Designing a minibinder for BLOC-1-related complex subunit 7

A tryptophan stands out on one helix of the target, BLOC-1-related complex subunit 7, offering a broad aromatic ring in a site that mixes aliphatic and polar side chains.

The target sequence is: MKWIFNMNKWEIILLYIRRLLGQAARNMVLQEDAILHSEDSLRKMAIITTHLQYQQEAIQKNVEQSSNLQDQLNHLLK

The starting binder, with 75 residues and two helices, is: MSAKELILEIVKSAVEAHQEHLSKLEKQAKELYNTTKDEETKKKLKDILKQLKQLRKTSSEQQDLIDEIEEEEED

Predicted structure:
């Protein structure tokens, strides 16, 4: 097999994104008592964090499907 | 650059790199489809090509959503 797909690069990127989103989510929990006086800023951050978490999950599923298809192609080339 | 901007740039880069990967897989599958004589293999390759087309569409939608998230920030 001559075609090279760098699966470690994808895993590293997805892990880094997941870590950053986890940090954002923990910051929201730690600031729960402060919600009353900075609610608009926290609401905007919660929306953006939720959208990014959804996108990370969707990208991970897409990568998993393409990895499966790559395995099928590699099997057919043998 | 803020942490949010960095995350968005990394997510955009990952989607773009994956789109290039999907294009290479589609090219490989088309080349194998055109050169194989086995009908069972051709049928599997046609299904793979159909799935790759859907994944490219999904990846394009992911790009659009990431662009929308970026536009919600004034910078």
């Amino acid at each position: 097999m001559k075609w090279i797909f760098n699966m470690n690069k994808w895993e590293i990127i997805l892990l880094y994104i997941r870590r950053l989103l986890g940090q954002a989510a923990r910051n929201m929990v730690l600031q729960e008592d402060a919600i009353l006086h900075s609610e608009d800023s926290l609401r905007k951050m919660a929306i953006i964090t939720t959208h990014l978490q959804y996108q990370q999950e969707a990208i991970q599923k897409n990568v998993e499907q393409s990895s499966n298809l790559q395995d099928q192609l590699n099997h057919l080339l043998k | 650059m803020s942490a949010k901007e960095l995350i968005l740039e990394i997510v955009k880069s990952a989607v773009e790199a994956h789109q290039e990967h999907l294009s290479k897989l589609e090219k490989q599958a088309k080349e194998l489809y055109n050169t194989t004589k086995d009908e069972e293999t051709k049928k599997k390759l046609k299904d793979i090509l159909k799935q790759l087309k859907q994944l490219r569409k999904t990846s394009s939608e992911q790009q659009d959503l990431i662009d929308e998230i970026e536009e919600e920030e004034e910078d």

Every structure and effect here is a computational prediction, and none has been confirmed by experiment. Each design is compared with the parent sequence, meaning the best one so far. Residues belong to the binder unless marked as the target's.

The first design, A17→R/E73→R, puts an arginine in each helix. The starting binder has no reliable placement on the target, so the old contacts are unknown. As modeled, the pair appears to impair binding. The variant cannot be placed either, leaving the loss unexplained.

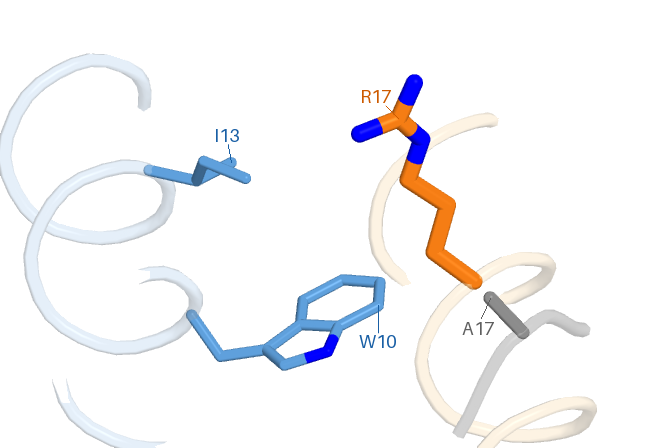
A17→R is shown with the old side chain in gray, the new one in orange, and target W10 and I13 in blue. Each close-up shows one of several predicted models, with close polar atoms joined by dashes; the text counts only contacts that most of the models share.

A14→N/H18→N puts two asparagines a turn apart on helix 1, again replacing residues with unknown partners. Relative to the parent sequence, it is predicted to bind about the same. The docking stays uncertain, and the pair is not kept.

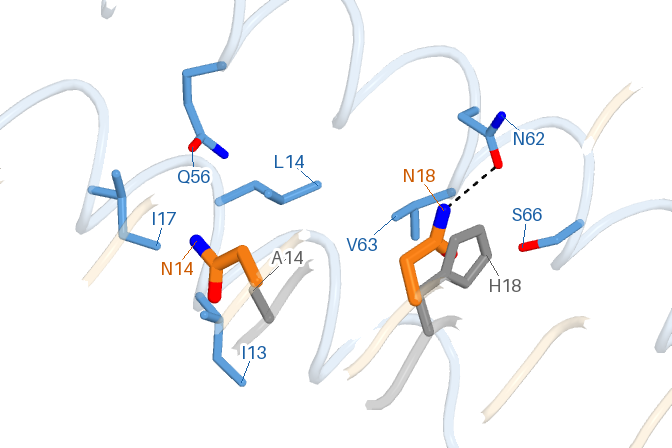
A14→N and H18→N are shown with target I13, L14, I17, Q56, N62, V63 and S66.

T58→Q/I69→D makes helix 2 more polar. Of the parent sequence and this variant, neither is the better predicted binder. There are still no trustworthy contacts, and the start is retained.

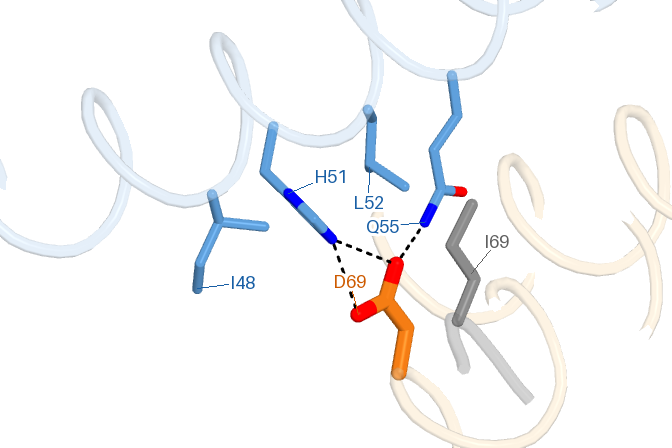
I69→D is shown with target I48, H51, L52 and Q55.

I7→Y/Q51→I adds an aromatic ring to helix 1 and removes an amide from helix 2. With these mutations, predicted affinity falls. Without a dependable complex, the cause remains open.

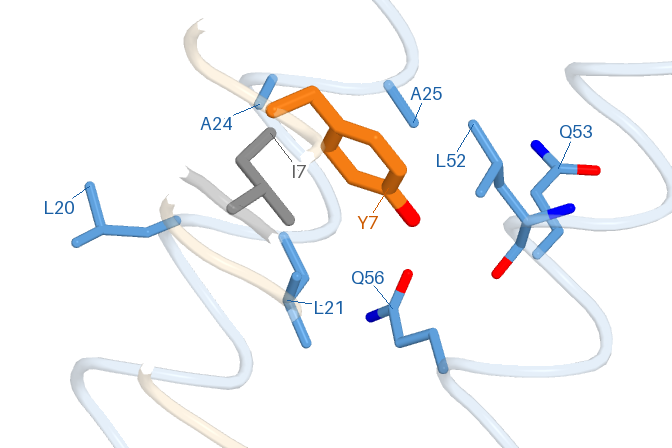
I7→Y is shown with target residues including L20, L21, L52 and Q56.

D75→N removes a side-chain charge from the binder's terminal loop. It leaves computed affinity essentially unchanged and the placement unresolved, so it is set aside.

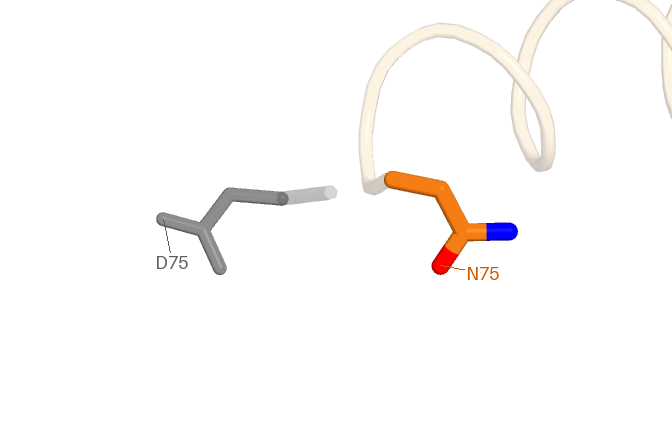
D75→N is shown with the old binder overlaid on the new pose and no target residue near enough to draw.

H18→N/L65→S replaces a histidine on helix 1 and a leucine on helix 2, neither with established contacts. As modeled, the pair appears to enhance binding, and a well-defined complex emerges. N18 hydrogen bonds to target N62 and S66 while resting against target M7 and V63, and S65 touches target Q55. An amide both donates and accepts hydrogen bonds, which plausibly suits this polar patch. Yet N18 brought no gain alongside A14→N, so either that partner masked its benefit or S65 matters here. Both mutations enter the parent sequence.

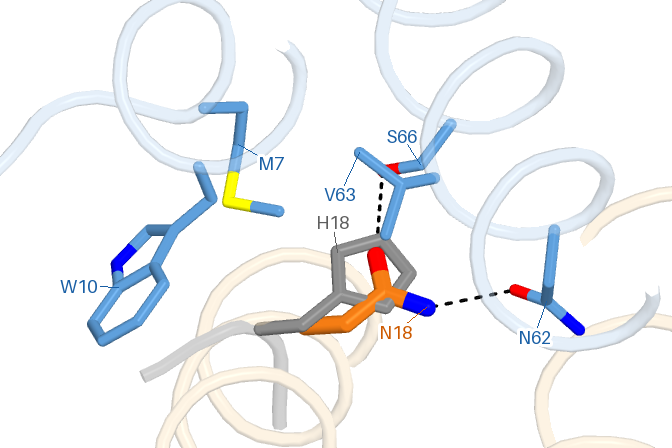
H18→N is shown with target M7, W10, N62, V63 and S66.

L25→I/I69→V alters a helix 1 leucine lying against target Q70 and a helix 2 isoleucine against target H51 and L52. Relative to the parent sequence, it is expected to bind worse. The complex becomes uncertain again. Branching near the backbone at 25 or shorter reach at 69 might disturb the fit.

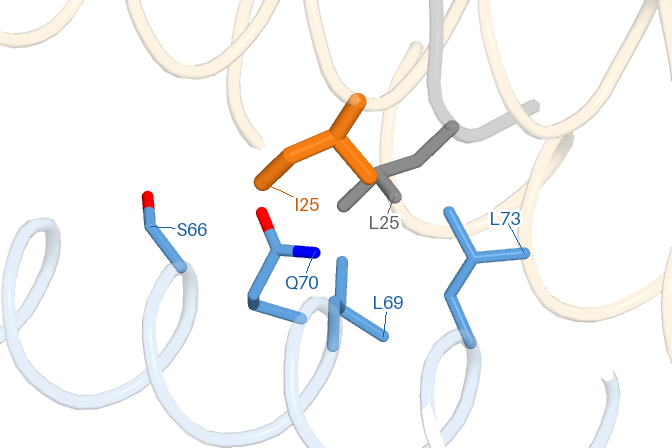
L25→I is shown with target S66, L69, Q70 and L73.

In E20→G/I66→V, the old helix 1 glutamate only grazes target W3, while the helix 2 isoleucine meets target Q55 and I59. Of the two sequences, the better predicted binder is the parent. The variant has no reliable placement, perhaps because glycine loosens the helix or valine gives up packing.

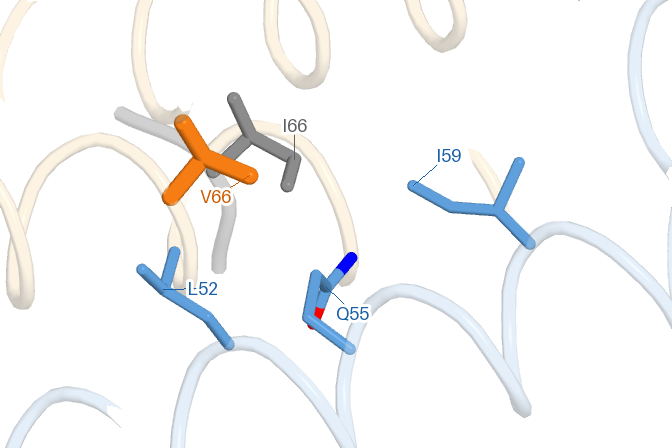
I66→V is shown with target L52, Q55 and I59.

K4→V replaces a lysine early in helix 1 that leans on target M45. With this mutation, predicted affinity rises. V4 keeps that contact, while at the other end of the chain E72 gains a hydrogen bond to target H51 and E73 meets target I48. A compact nonpolar side chain probably suits this hydrophobic neighborhood better than a charged one. V4 is carried forward.

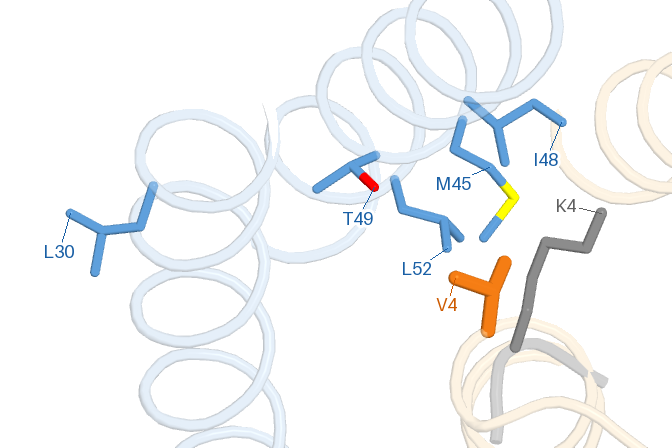
K4→V is shown with target L30, M45, I48, T49 and L52.

H21→F/I66→V changes a helix 1 histidine that touches target M7 and hydrogen bonds to target S66 and Q70, along with the isoleucine on target Q55 and I59. The effect is to lower computed affinity. F21 keeps the same neighbors but cannot make those bonds, and V66 only brushes target I59. Either loss could be responsible. Both designs containing V66 fare worse, though neither isolates it.

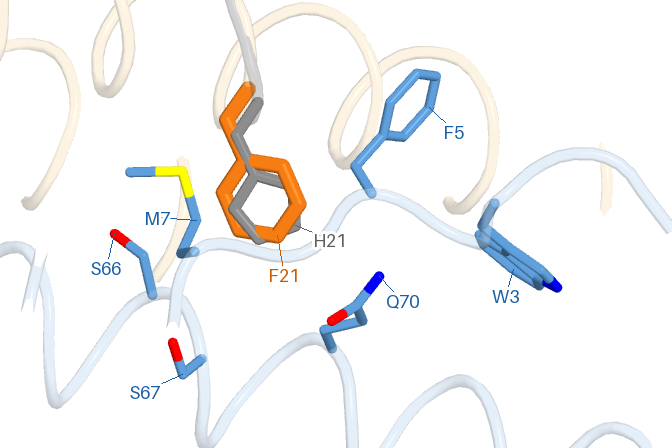
H21→F is shown with target residues including M7, S66 and Q70.

In V11→H/I69→D, the old helix 1 valine scarcely reaches target I17 and I59, and the isoleucine now lies against target H51 and Q55. As modeled, this pair appears to strengthen binding. H11 hydrogen bonds to target Q55 and also contacts target Q56 and I59, while D69 hydrogen bonds to target H51 and Q55. V4 moves from target M45 to target I48 and L52, and S65 and I66 lose some packing. The likely gain is a polar network engaging target Q55 from both helices. D69 brought no gain with T58→Q in the starting binder, so any benefit seems to depend on context. Both mutations are kept.

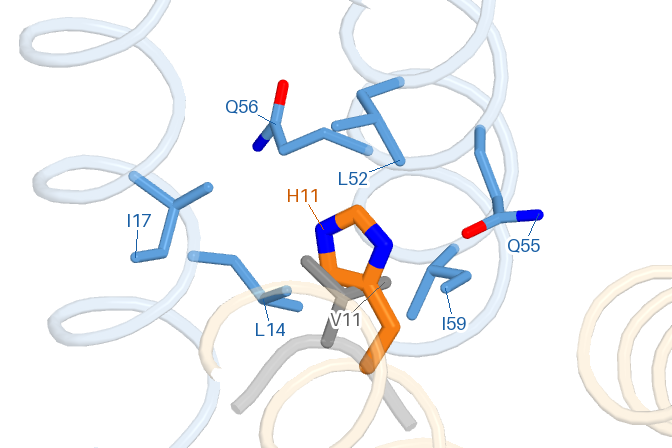
V11→H is shown with target L14, I17, L52, Q55, Q56 and I59.

I48→L reshapes a helix 2 side chain resting on target L69 and Q72. Relative to the parent sequence, it is predicted to bind about equally well. L48 meets target Q72 and L73, apparently trading one leucine contact for another as other contacts adjust. The binder keeps I48.

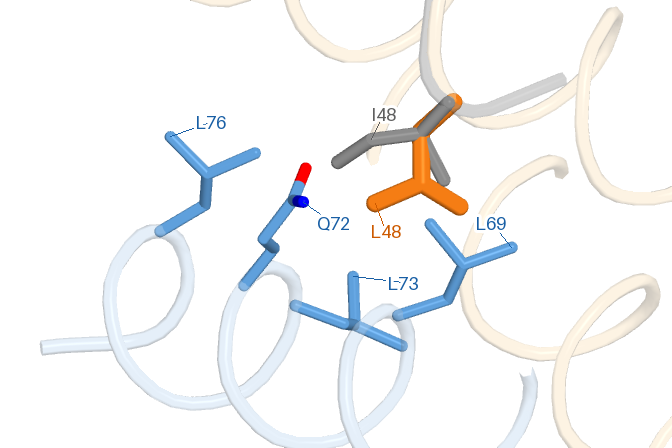
I48→L is shown with target L69, Q72, L73 and L76.

I7→L/L25→Q changes helix 1 residues that contact target L52 and Q70, respectively. Of the two sequences, the parent is by far the better predicted binder. The pose shifts: L7 adds target G22, A25 and V29, and Q25 hydrogen bonds to target S66 and Q70. However, V4 leaves target L52, I10 leaves target I17, and H11 loses its bond to target Q55. The new contacts seem a poor exchange for the old ones.

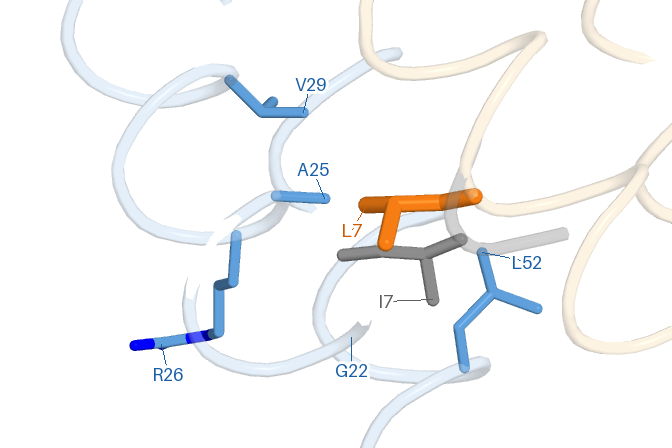
I7→L is shown with target G22, A25, R26, V29 and L52, with the old binder overlaid on the new pose.

L8→I/N18→V alters a helix 1 leucine on target L52 and the asparagine bonded to target N62 and S66. With these mutations, predicted affinity falls sharply. I8 hardly reaches target L52, and V18, unable to form side-chain hydrogen bonds, rests on target W10. The bond from H11 to target Q55 also disappears. Losing the polar anchor is a plausible cause, but poorer packing at 8 may share the blame.

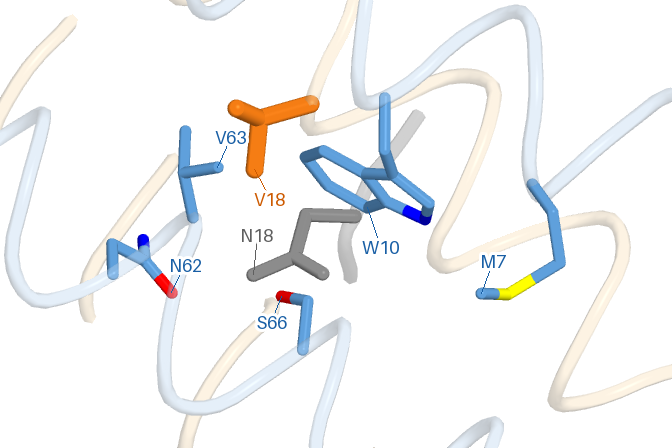
N18→V is shown with target M7, W10, N62, V63 and S66.

I10→M lengthens a helix 1 side chain that sits against target I17. It keeps computed affinity about where it was. M10 reaches target L21, while S13 and A14 lose target W10 and A14 also loses target L14. Gain and loss may cancel, and I10 stays.

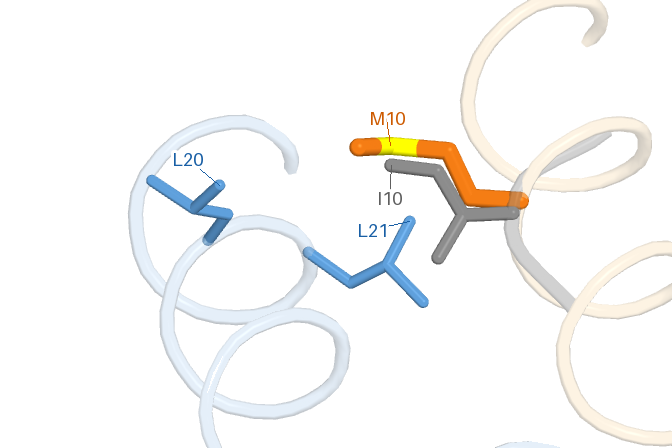
I10→M is shown with target L20 and L21, with the old binder overlaid on the new pose.

L55→M replaces a helix 2 leucine that contacts target N62 and Q65 and hydrogen bonds to the former through its backbone. As modeled, it appears to impair binding severely. M55 additionally touches target S66 and L69, but both its backbone and N18 lose their bonds to target N62, and I48 leaves target L69. The longer side chain probably disrupts this polar cluster.

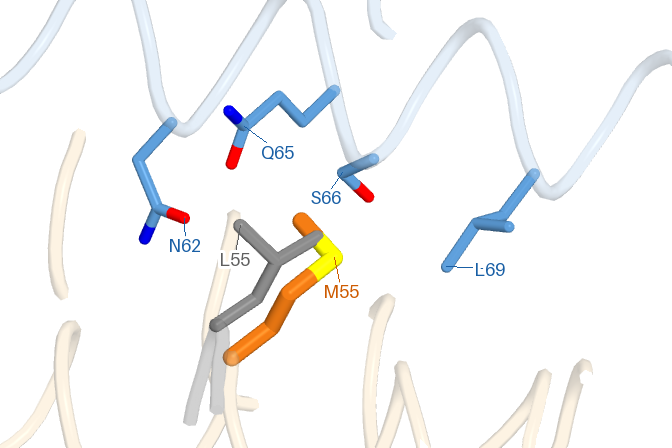
L55→M is shown with target N62, Q65, S66 and L69.

The best design overall is K4→V/V11→H/H18→N/L65→S/I69→D, which has a confidently modeled interface and is predicted to bind far better than the start. Its sequence is: MSAVELILEIHKSAVEANQEHLSKLEKQAKELYNTTKDEETKKKLKDILKQLKQLRKTSSEQQDSIDEDEEEEED

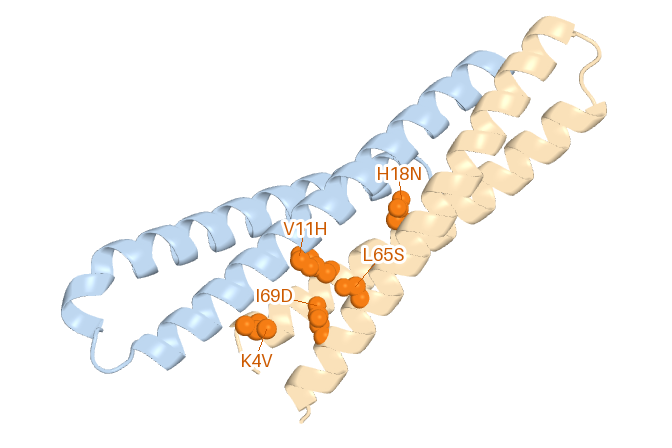
The final complex is shown with the target in pale blue, the binder in pale orange, and side chains that differ from the start as orange spheres.

The predictions favor a binder that answers the target's polar patches with hydrogen-bonding side chains: H11 and D69 around target H51 and Q55, and N18 and H21 along target N62, S66 and Q70. These preferences come from paired mutations, so individual shares remain uncertain. Nonpolar packing surrounds those bonds, with V4, I7 and L8 at target L52, small residues at 13, 14 and 17 over target W10, and L32, L45, I48 and L52 along the target's C-terminal leucines.

Single mutations support valine over lysine at binder position 4 and leucine over methionine at 55, while 10 and 48 tolerate the hydrophobic swaps tried. The predictions disfavor designs that make 18 or 21 nonpolar, shorten 66, or replace I7, L8 or L25, though each change was tested with a partner. Above all, they argue against adding contacts at the expense of the hydrogen bonds to target Q55 and N62.